# Reading a minibinder interface on an Imm30 family immunity protein

The target is an Imm30 family immunity protein from *Hymenobacter terrenus*, possibly one domain of it, and the binder is a 71-residue minibinder.

Target sequence: MNTSVELAIQQLRDNRRMEADEQLTIFEEVLDQIAEDEDITNIPALCQGFDDDTDHSEVMWGLIHLIESYDRFSSRAEQLRYFLQGAPAMLPHAAEWLTTMLARVLNQDQARQALANELAASPPAVREPVVDVLRKLAAEDSERFATKVSEVLA

Starting binder sequence: MKTRKEKLEEFLQKFAEEERKHIIQRYGEEKLEKFEKLKKEAFKALEEELKKGKSDKVIKKKAVLELHKDI

Predicted complex (target, then binder):
Amino acid sequence: MNTSVELAIQQLRDNRRMEADEQLTIFEEVLDQIAEDEDITNIPALCQGFDDDTDHSEVMWGLIHLIESYDRFSSRAEQLRYFLQGAPAMLPHAAEWLTTMLARVLNQDQARQALANELAASPPAVREPVVDVLRKLAAEDSERFATKVSEVLA
Amino acid sequence: MKTRKEKLEEFLQKFAEEERKHIIQRYGEEKLEKFEKLKKEAFKALEEELKKGKSDKVIKKKAVLELHKDI
Repeated sequence: MNTSVELAIQQLRDNRRMEADEQLTIFEEVLDQIAEDEDITNIPALCQGFDDDTDHSEVMWGLIHLIESYDRFSSRAEQLRYFLQGAPAMLPHAAEWLTTMLARVLNQDQARQALANELAASPPAVREPVVDVLRKLAAEDSERFATKVSEVLA
Repeated sequence: MKTRKEKLEEFLQKFAEEERKHIIQRYGEEKLEKFEKLKKEAFKALEEELKKGKSDKVIKKKAVLELHKDI
């Protein structure tokens, strides 16, 4: 049985490379459809739209902004809770985008505290992959992120 | 006839105009001074990657990333 959410996820996955104009058009139309609901629980589906090999990094930044904007309907903590639920499915094909989004959270003091709380409350299937990404970020850019990652994981 | 560099700069300028609107909407005007500095750095990164002989895809990815540094 297909649902509208399952169809949307499949269309994002099939078109996220955006190697042709048709893929770009479909991808952006599906994002608009998901966004119309203003439903924070759609964040894990939106996470399926990332791809490190996309031809259109500018569209991926639009997707980051869309996902982050959901805190306006609730809270940053709830936005991060749903983002974390979607994060494991970004690996390995969107590892760079996941790293970028986590770095943006680490750079904001209040968001960093919410990340620590939500990560601690997450099941291992969510927590372990995200912790691995955070540790790699801290190792690769220790000047900016080692202390911040240590605080999140404490 | 636009050069390769001019096409890449046109891409970045158009993207930056949309990002400027996003910055105002989400953070207000107090972030615009920082954004304008990042825009200058993004154009510098575009030039540097072009000199290194990178593909358009790599240049665009690096330039748009630089536009968001530390925001």

Every structure and every binding outcome described here comes from computation; none was measured in a laboratory.

## The C-terminal tail and the first two helices

What happens when the binder's final residue, in the loop after helix 3, changes from a branched aliphatic side chain to an aromatic one, I71F? Predicted binding is improved, and I71F becomes the incumbent. In the starting design, I71 makes only slight contact with the target's R104. F71 still touches R104 lightly and also reaches the target's N107 and Q108. The larger side chain probably helps by covering a little more of the target, though each of these contacts is modest.

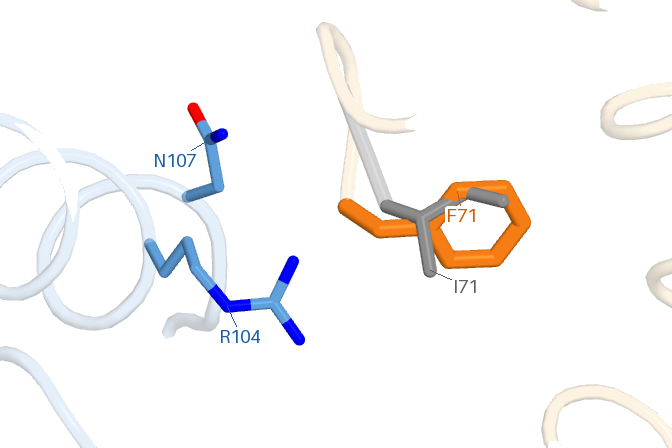
I71F at the end of the binder, with the old side chain in gray, the new one in orange and the target's R104 and N107 in blue. Dashes in these pictures mark polar contacts in a single prediction; the text counts only contacts that most of the models share.

Does a negative charge on helix 1 matter if Q25 becomes glutamate, Q25E? Predicted binding is essentially unchanged, so the incumbent stays. Neither Q25 nor E25 holds a lasting contact with the target. With no partner for the new charge, it is reasonable that little is gained or lost.

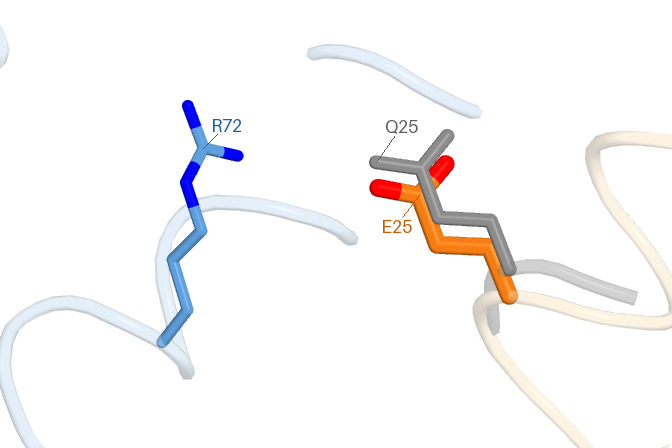
Q25E on helix 1 of the binder, drawn with the target's R72.

F15 also sits on helix 1. Can histidine, a smaller and more polar ring, take its place in F15H? Predicted binding is strongly reduced, and the replacement is dropped. F15 lies against the target's E58 and W61, while H15 keeps only W61. Elsewhere, the binder's H22 loses its hydrogen bond to the target's H65, and K57 and K61 lose theirs to the backbone of D53 and D52. New polar contacts do form: E19 with the target's R104, and H22 and R26 with its E68. They don't make up the difference, and the likely reason is the loss of a large nonpolar surface beside W61.

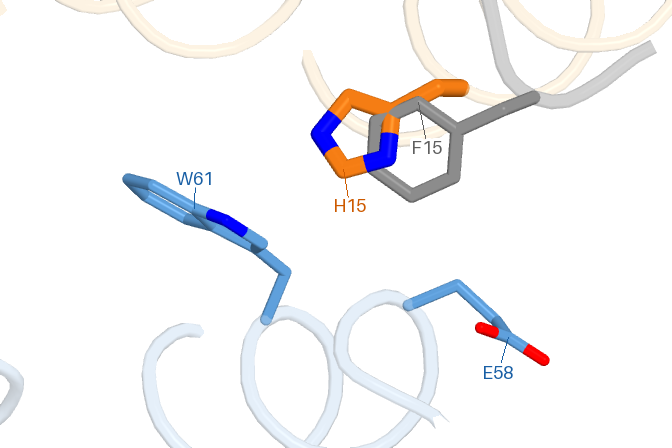
F15H on helix 1 of the binder, drawn with the target's E58 and W61.

On helix 2, what does reversing a charge do in K51E? Predicted binding comes out about the same, and the incumbent is kept. Lysine and glutamate alike lack a stable contact with the target here. The position seems too remote from the interface for its charge to count for much.

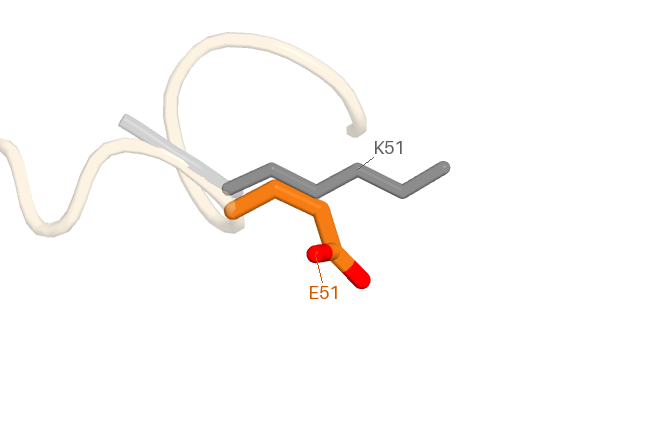
K51E on helix 2 of the binder, with no target residue close enough to be drawn.

## The C-terminal loop and helix 3

Next to the binder's last residue is D70. Would the rigid ring of proline suit this loop, as D70P? It would not, by this prediction: binding is strongly reduced, and D70 stays. The aspartate's salt bridge with the target's R144 disappears, leaving P70 with a faint contact to N107. The backbone of F71 gains a hydrogen bond to the target's R104, but the binder's R26 loses its contact with E68, and K61 loses both its hydrogen bond to the backbone of D52 and its contact with S57. Either the missing charge or proline's stiffness could be to blame, and this step alone can't separate them.

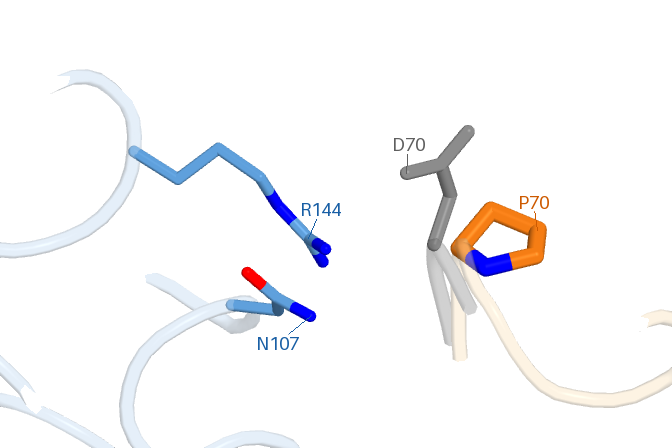
D70P in the C-terminal loop of the binder, drawn with the target's N107 and R144.

How much does helix 3 notice the loss of a single methylene group in I59V? Predicted binding is unchanged to within a small margin, so the incumbent carries on. Neither side chain at position 59 has a lasting contact with the target. Isoleucine and valine are also close in size and equally nonpolar, which fits the quiet result.

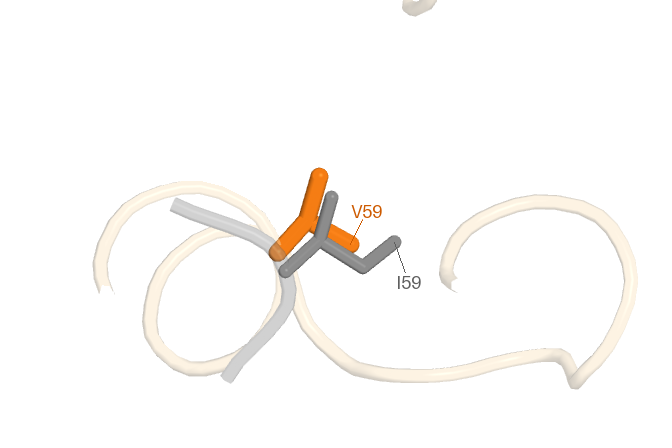
I59V on helix 3 of the binder, with no target residue close enough to be drawn.

Position 70 can be asked a second question: what if the charge goes but proline's ring isn't brought in, as in D70L? This time predicted binding holds roughly level, and the incumbent remains. The salt bridge with the target's R144 is gone, and L70 only grazes N107 and R144. Since leucine also lacks the charge, the poor result with proline probably owes more to proline's rigidity than to the lost salt bridge.

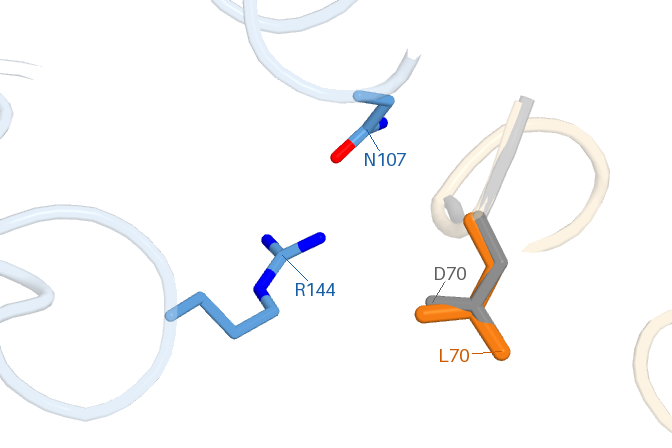
D70L in the C-terminal loop of the binder, drawn with the target's N107 and R144.

The incumbent now ends in F71. What does one added hydroxyl group do there, in F71Y? Predicted binding is reduced, and phenylalanine stays. Both rings lightly touch the same target residues, R104, N107 and Q108, so the contacts don't account for the drop. The hydroxyl's extra polarity may be unwelcome at this spot, but that is only a possibility.

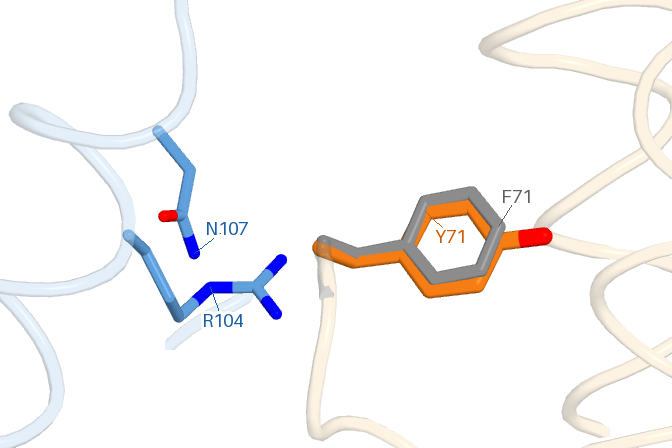
F71Y at the end of the binder, drawn with the target's R104 and N107.

## Helix 3 beside D52, E96 and W61

K61 is a charged residue on helix 3. Can glutamine, polar but neutral, stand in for it as K61Q? Predicted binding is reduced, and K61 is retained. The lysine makes a salt bridge with the target's E96, a hydrogen bond to the backbone of D52, and contact with S57. Q61 keeps only the contact with S57. Losing a positive charge near the acidic E96 is the plainest explanation.

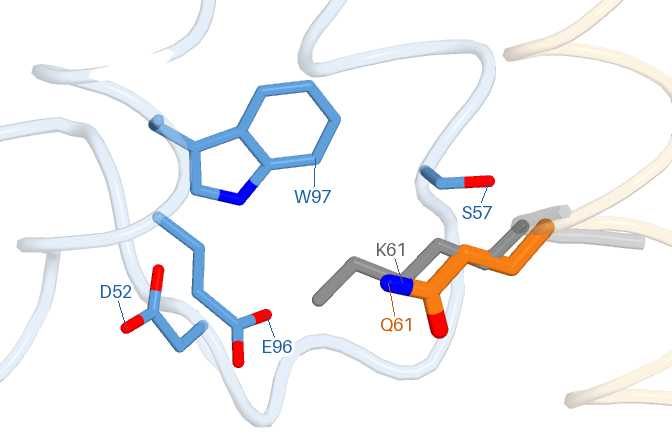
K61Q on helix 3 of the binder, drawn with the target's D52, S57, E96 and W97.

One turn further along helix 3, is there room for a much bigger nonpolar side chain in V64F? Predicted binding is improved, and the incumbent now carries I71F/V64F. V64 rests against the target's W61 alone, whereas F64 meets W61 and also S57 and E58. The added nonpolar surface, much of it near a tryptophan, is a sensible reason for the gain.

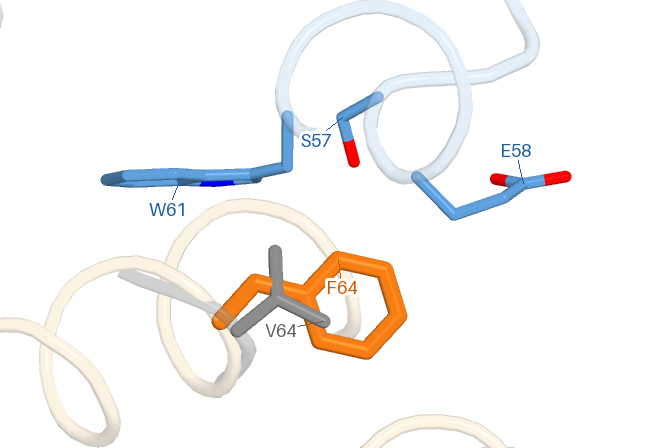
V64F on helix 3 of the binder, drawn with the target's S57, E58 and W61.

## Where helix 3 ends

Near the end of helix 3, what follows when K69 gives up its charge for a greasy side chain, K69L? Predicted binding is strongly reduced, and the incumbent is unchanged. In the incumbent, the backbone of K69 hydrogen-bonds to the target's N107 and R144, and its side chain lies along R144 even though both are positively charged. L69 keeps just a slight touch on N107, and the whole binder settles differently on the target. H22 trades its hydrogen bond to H65 for one to E68, E19 forms a salt bridge with R104, F11 reaches S57, and K61 lets go of S57 and W97. Removing a like charge near R144 might have been expected to help, so the contacts show what is lost without fully explaining why.

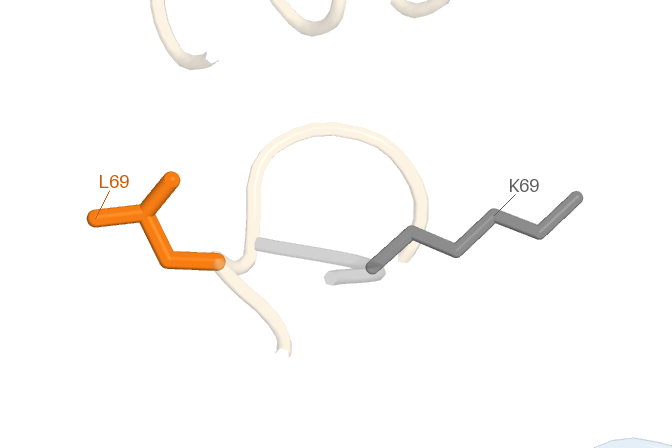
K69L on helix 3, with the old binder laid onto the new pose and no target residue close enough to be drawn.

Would a short polar side chain serve better at the same position, as K69N? Again predicted binding falls by a large margin, and K69 stays. The side chain of N69 does form a hydrogen bond to the target's R144, and the binder's Y27 gains one to Q108. The two backbone hydrogen bonds seen with K69 are absent, however. Their loss may matter more than the new bonds, though why a side-chain change should disturb them isn't clear from the contacts.

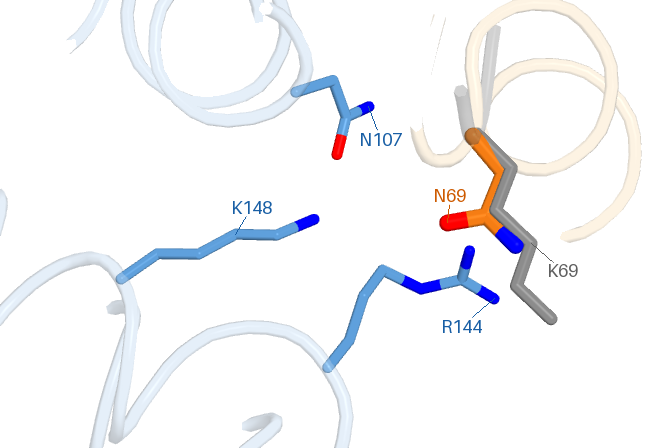
K69N on helix 3, with the old binder laid onto the new pose and the target's N107, R144 and K148 drawn.

## Along helix 3 and back to helix 2

L65 is a nonpolar residue on helix 3. What if it becomes a charged one, L65E? Predicted binding is essentially unchanged, and the incumbent stands. L65 has only light contact with the target's W61 and T100, and E65 keeps a light touch on W61. With so little contact to begin with, the change in polarity probably has little to disrupt.

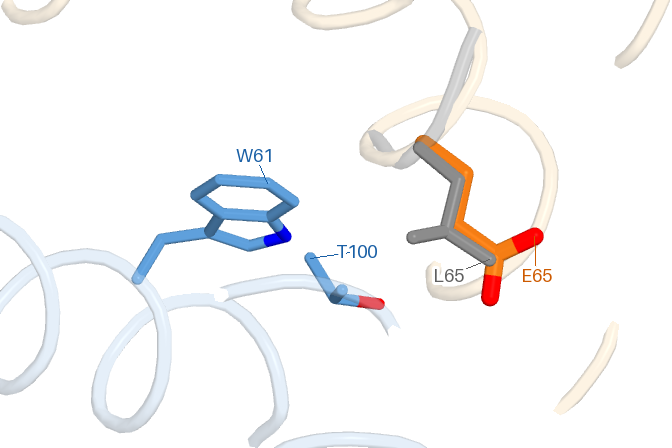
L65E on helix 3 of the binder, drawn with the target's W61 and T100.

Position 61 has already been tried with a neutral side chain. What if the positive charge is kept but carried by arginine, K61R? Predicted binding is about equal to the incumbent's, so lysine is left in place. R61 retains the salt bridge with the target's E96, the hydrogen bond to the backbone of D52 and the contact with W97. It adds a salt bridge with D52 and loses contact with S57. Alongside the weaker glutamine version, this suggests that positive charge is what counts here, whichever residue supplies it.

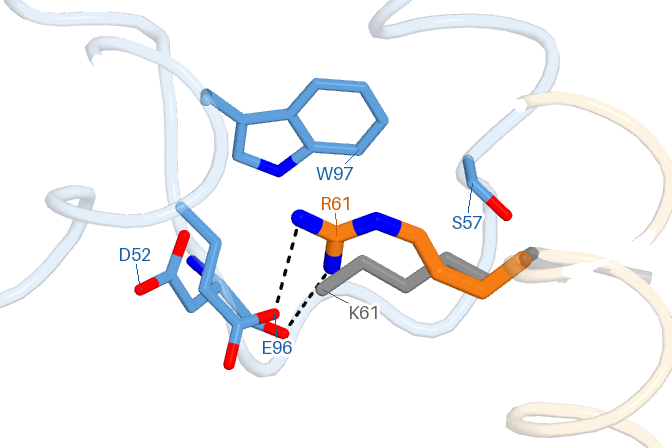
K61R on helix 3 of the binder, drawn with the target's D52, S57, E96 and W97.

Does position 64 need an aromatic ring, or will a large aliphatic side chain do, as in F64L? Predicted binding shows no clear change, and F64 is kept. L64 still rests against the target's E58 and W61, giving up only S57. Nonpolar bulk therefore seems to matter more than aromaticity.

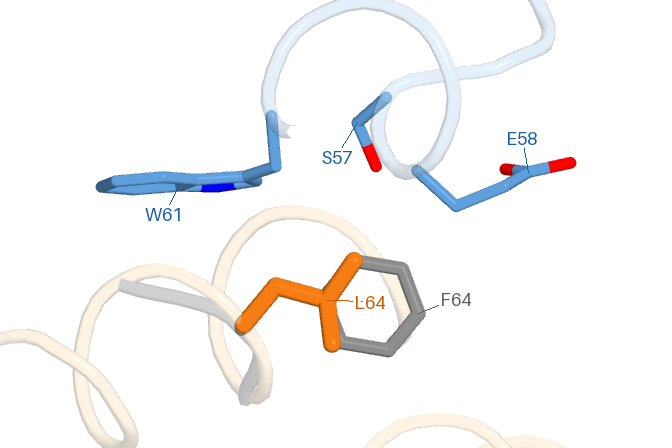
F64L on helix 3 of the binder, drawn with the target's S57, E58 and W61.

Back on helix 2, what does swapping a charged residue for a nonpolar one do in K34L? Very little: predicted binding is unchanged, and so is the incumbent. Neither K34 nor L34 has a lasting contact with the target, which is reason enough for a flat result.

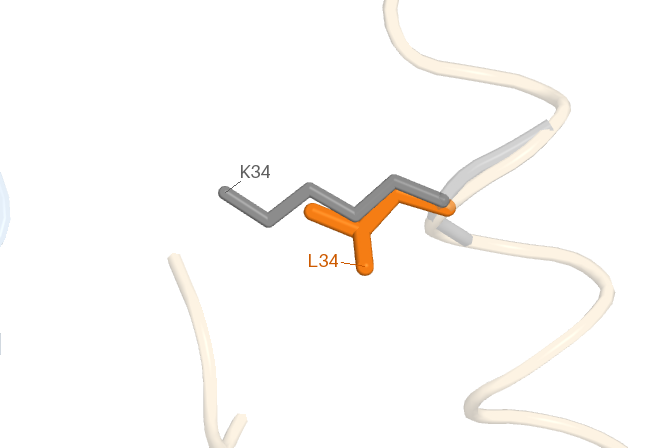
K34L on helix 2 of the binder, with no target residue close enough to be drawn.

## From the D53–D55 loop to the tail

Near the start of helix 3, can histidine replace a lysine in K57H? Predicted binding is much the same, and the incumbent keeps K57. The lysine has a salt bridge with the target's D55 and a hydrogen bond to the backbone of D53. H57 has neither, making only light contact with T54, D55 and S57. These polar contacts look impressive, yet they seem to contribute little, perhaps because the charges are well exposed to water.

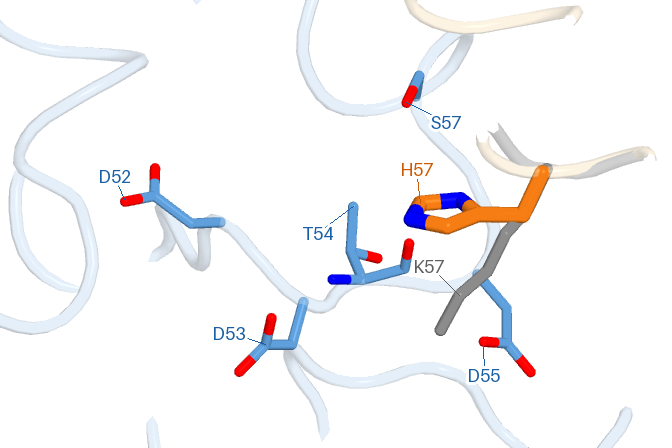
K57H on helix 3 of the binder, drawn with the target's D52, D53, T54, D55 and S57.

If glutamate makes no difference at position 65, might a bulky aromatic ring, L65F? Predicted binding is again level with the incumbent, which is retained. F65 touches the target's W61 and T100 as lightly as L65 does. Extra size seems to bring no benefit when it brings no new contact.

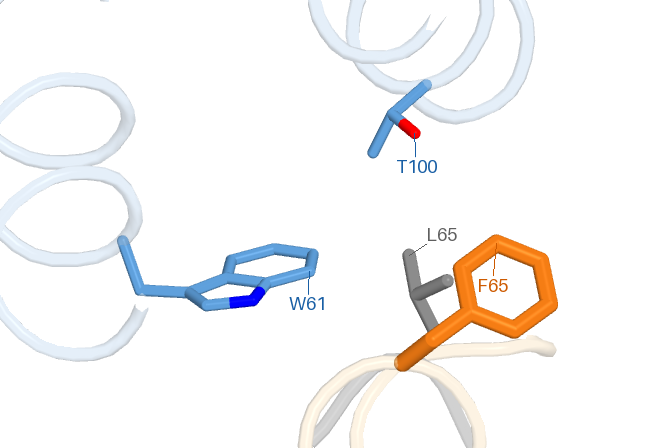
L65F on helix 3 of the binder, drawn with the target's W61 and T100.

And at position 70, does a polar but uncharged side chain behave like aspartate, in D70Q? Nearly so: predicted binding is unchanged, and D70 remains. Q70 loses the salt bridge with the target's R144 and keeps a faint contact with N107. Like leucine, glutamine suggests that the salt bridge isn't essential.

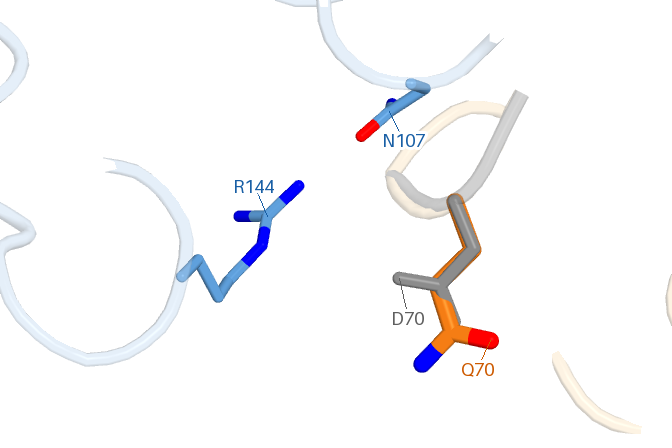
D70Q in the C-terminal loop of the binder, drawn with the target's N107 and R144.

## The complete interface

The best design overall is the starting sequence with I71F/V64F. Its predicted binding is far better than the starting design's, and each of the two replacements gave an improvement in its own step.

Final binder sequence: MKTRKEKLEEFLQKFAEEERKHIIQRYGEEKLEKFEKLKKEAFKALEEELKKGKSDKVIKKKAFLELHKDF

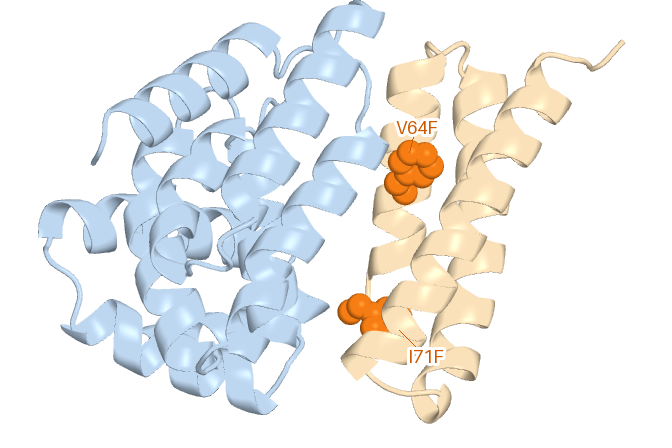
The whole final complex, with the target in pale blue, the binder in pale orange and the side chains that differ from the start shown as orange spheres.

## What this target wants from a binder

The predictions favor nonpolar bulk facing the target's E58 and W61. Position 15 wants phenylalanine rather than histidine, and position 64 wants phenylalanine or leucine, with phenylalanine ahead of valine. Position 61, near D52 and E96, wants a positive charge: lysine and arginine do equally well, while neutral glutamine is weaker.

At the far end, lysine is favored at position 69 over leucine or asparagine, although the reason is uncertain. Position 71 favors phenylalanine over both isoleucine and tyrosine. Position 70 accepts aspartate, leucine or glutamine, but proline is best avoided.

A visible contact isn't always an important one. The salt bridges from K57 and D70 can be lost with little predicted cost, and position 65 tolerates glutamate or phenylalanine. The replacements tried at positions 25, 34, 51 and 59, away from lasting contact, also change little, so these sites may offer freedom to tune other properties. F11, E19, H22, R26 and H68 of the binder also meet the target in the final model, but no replacement tested them, so their importance remains open.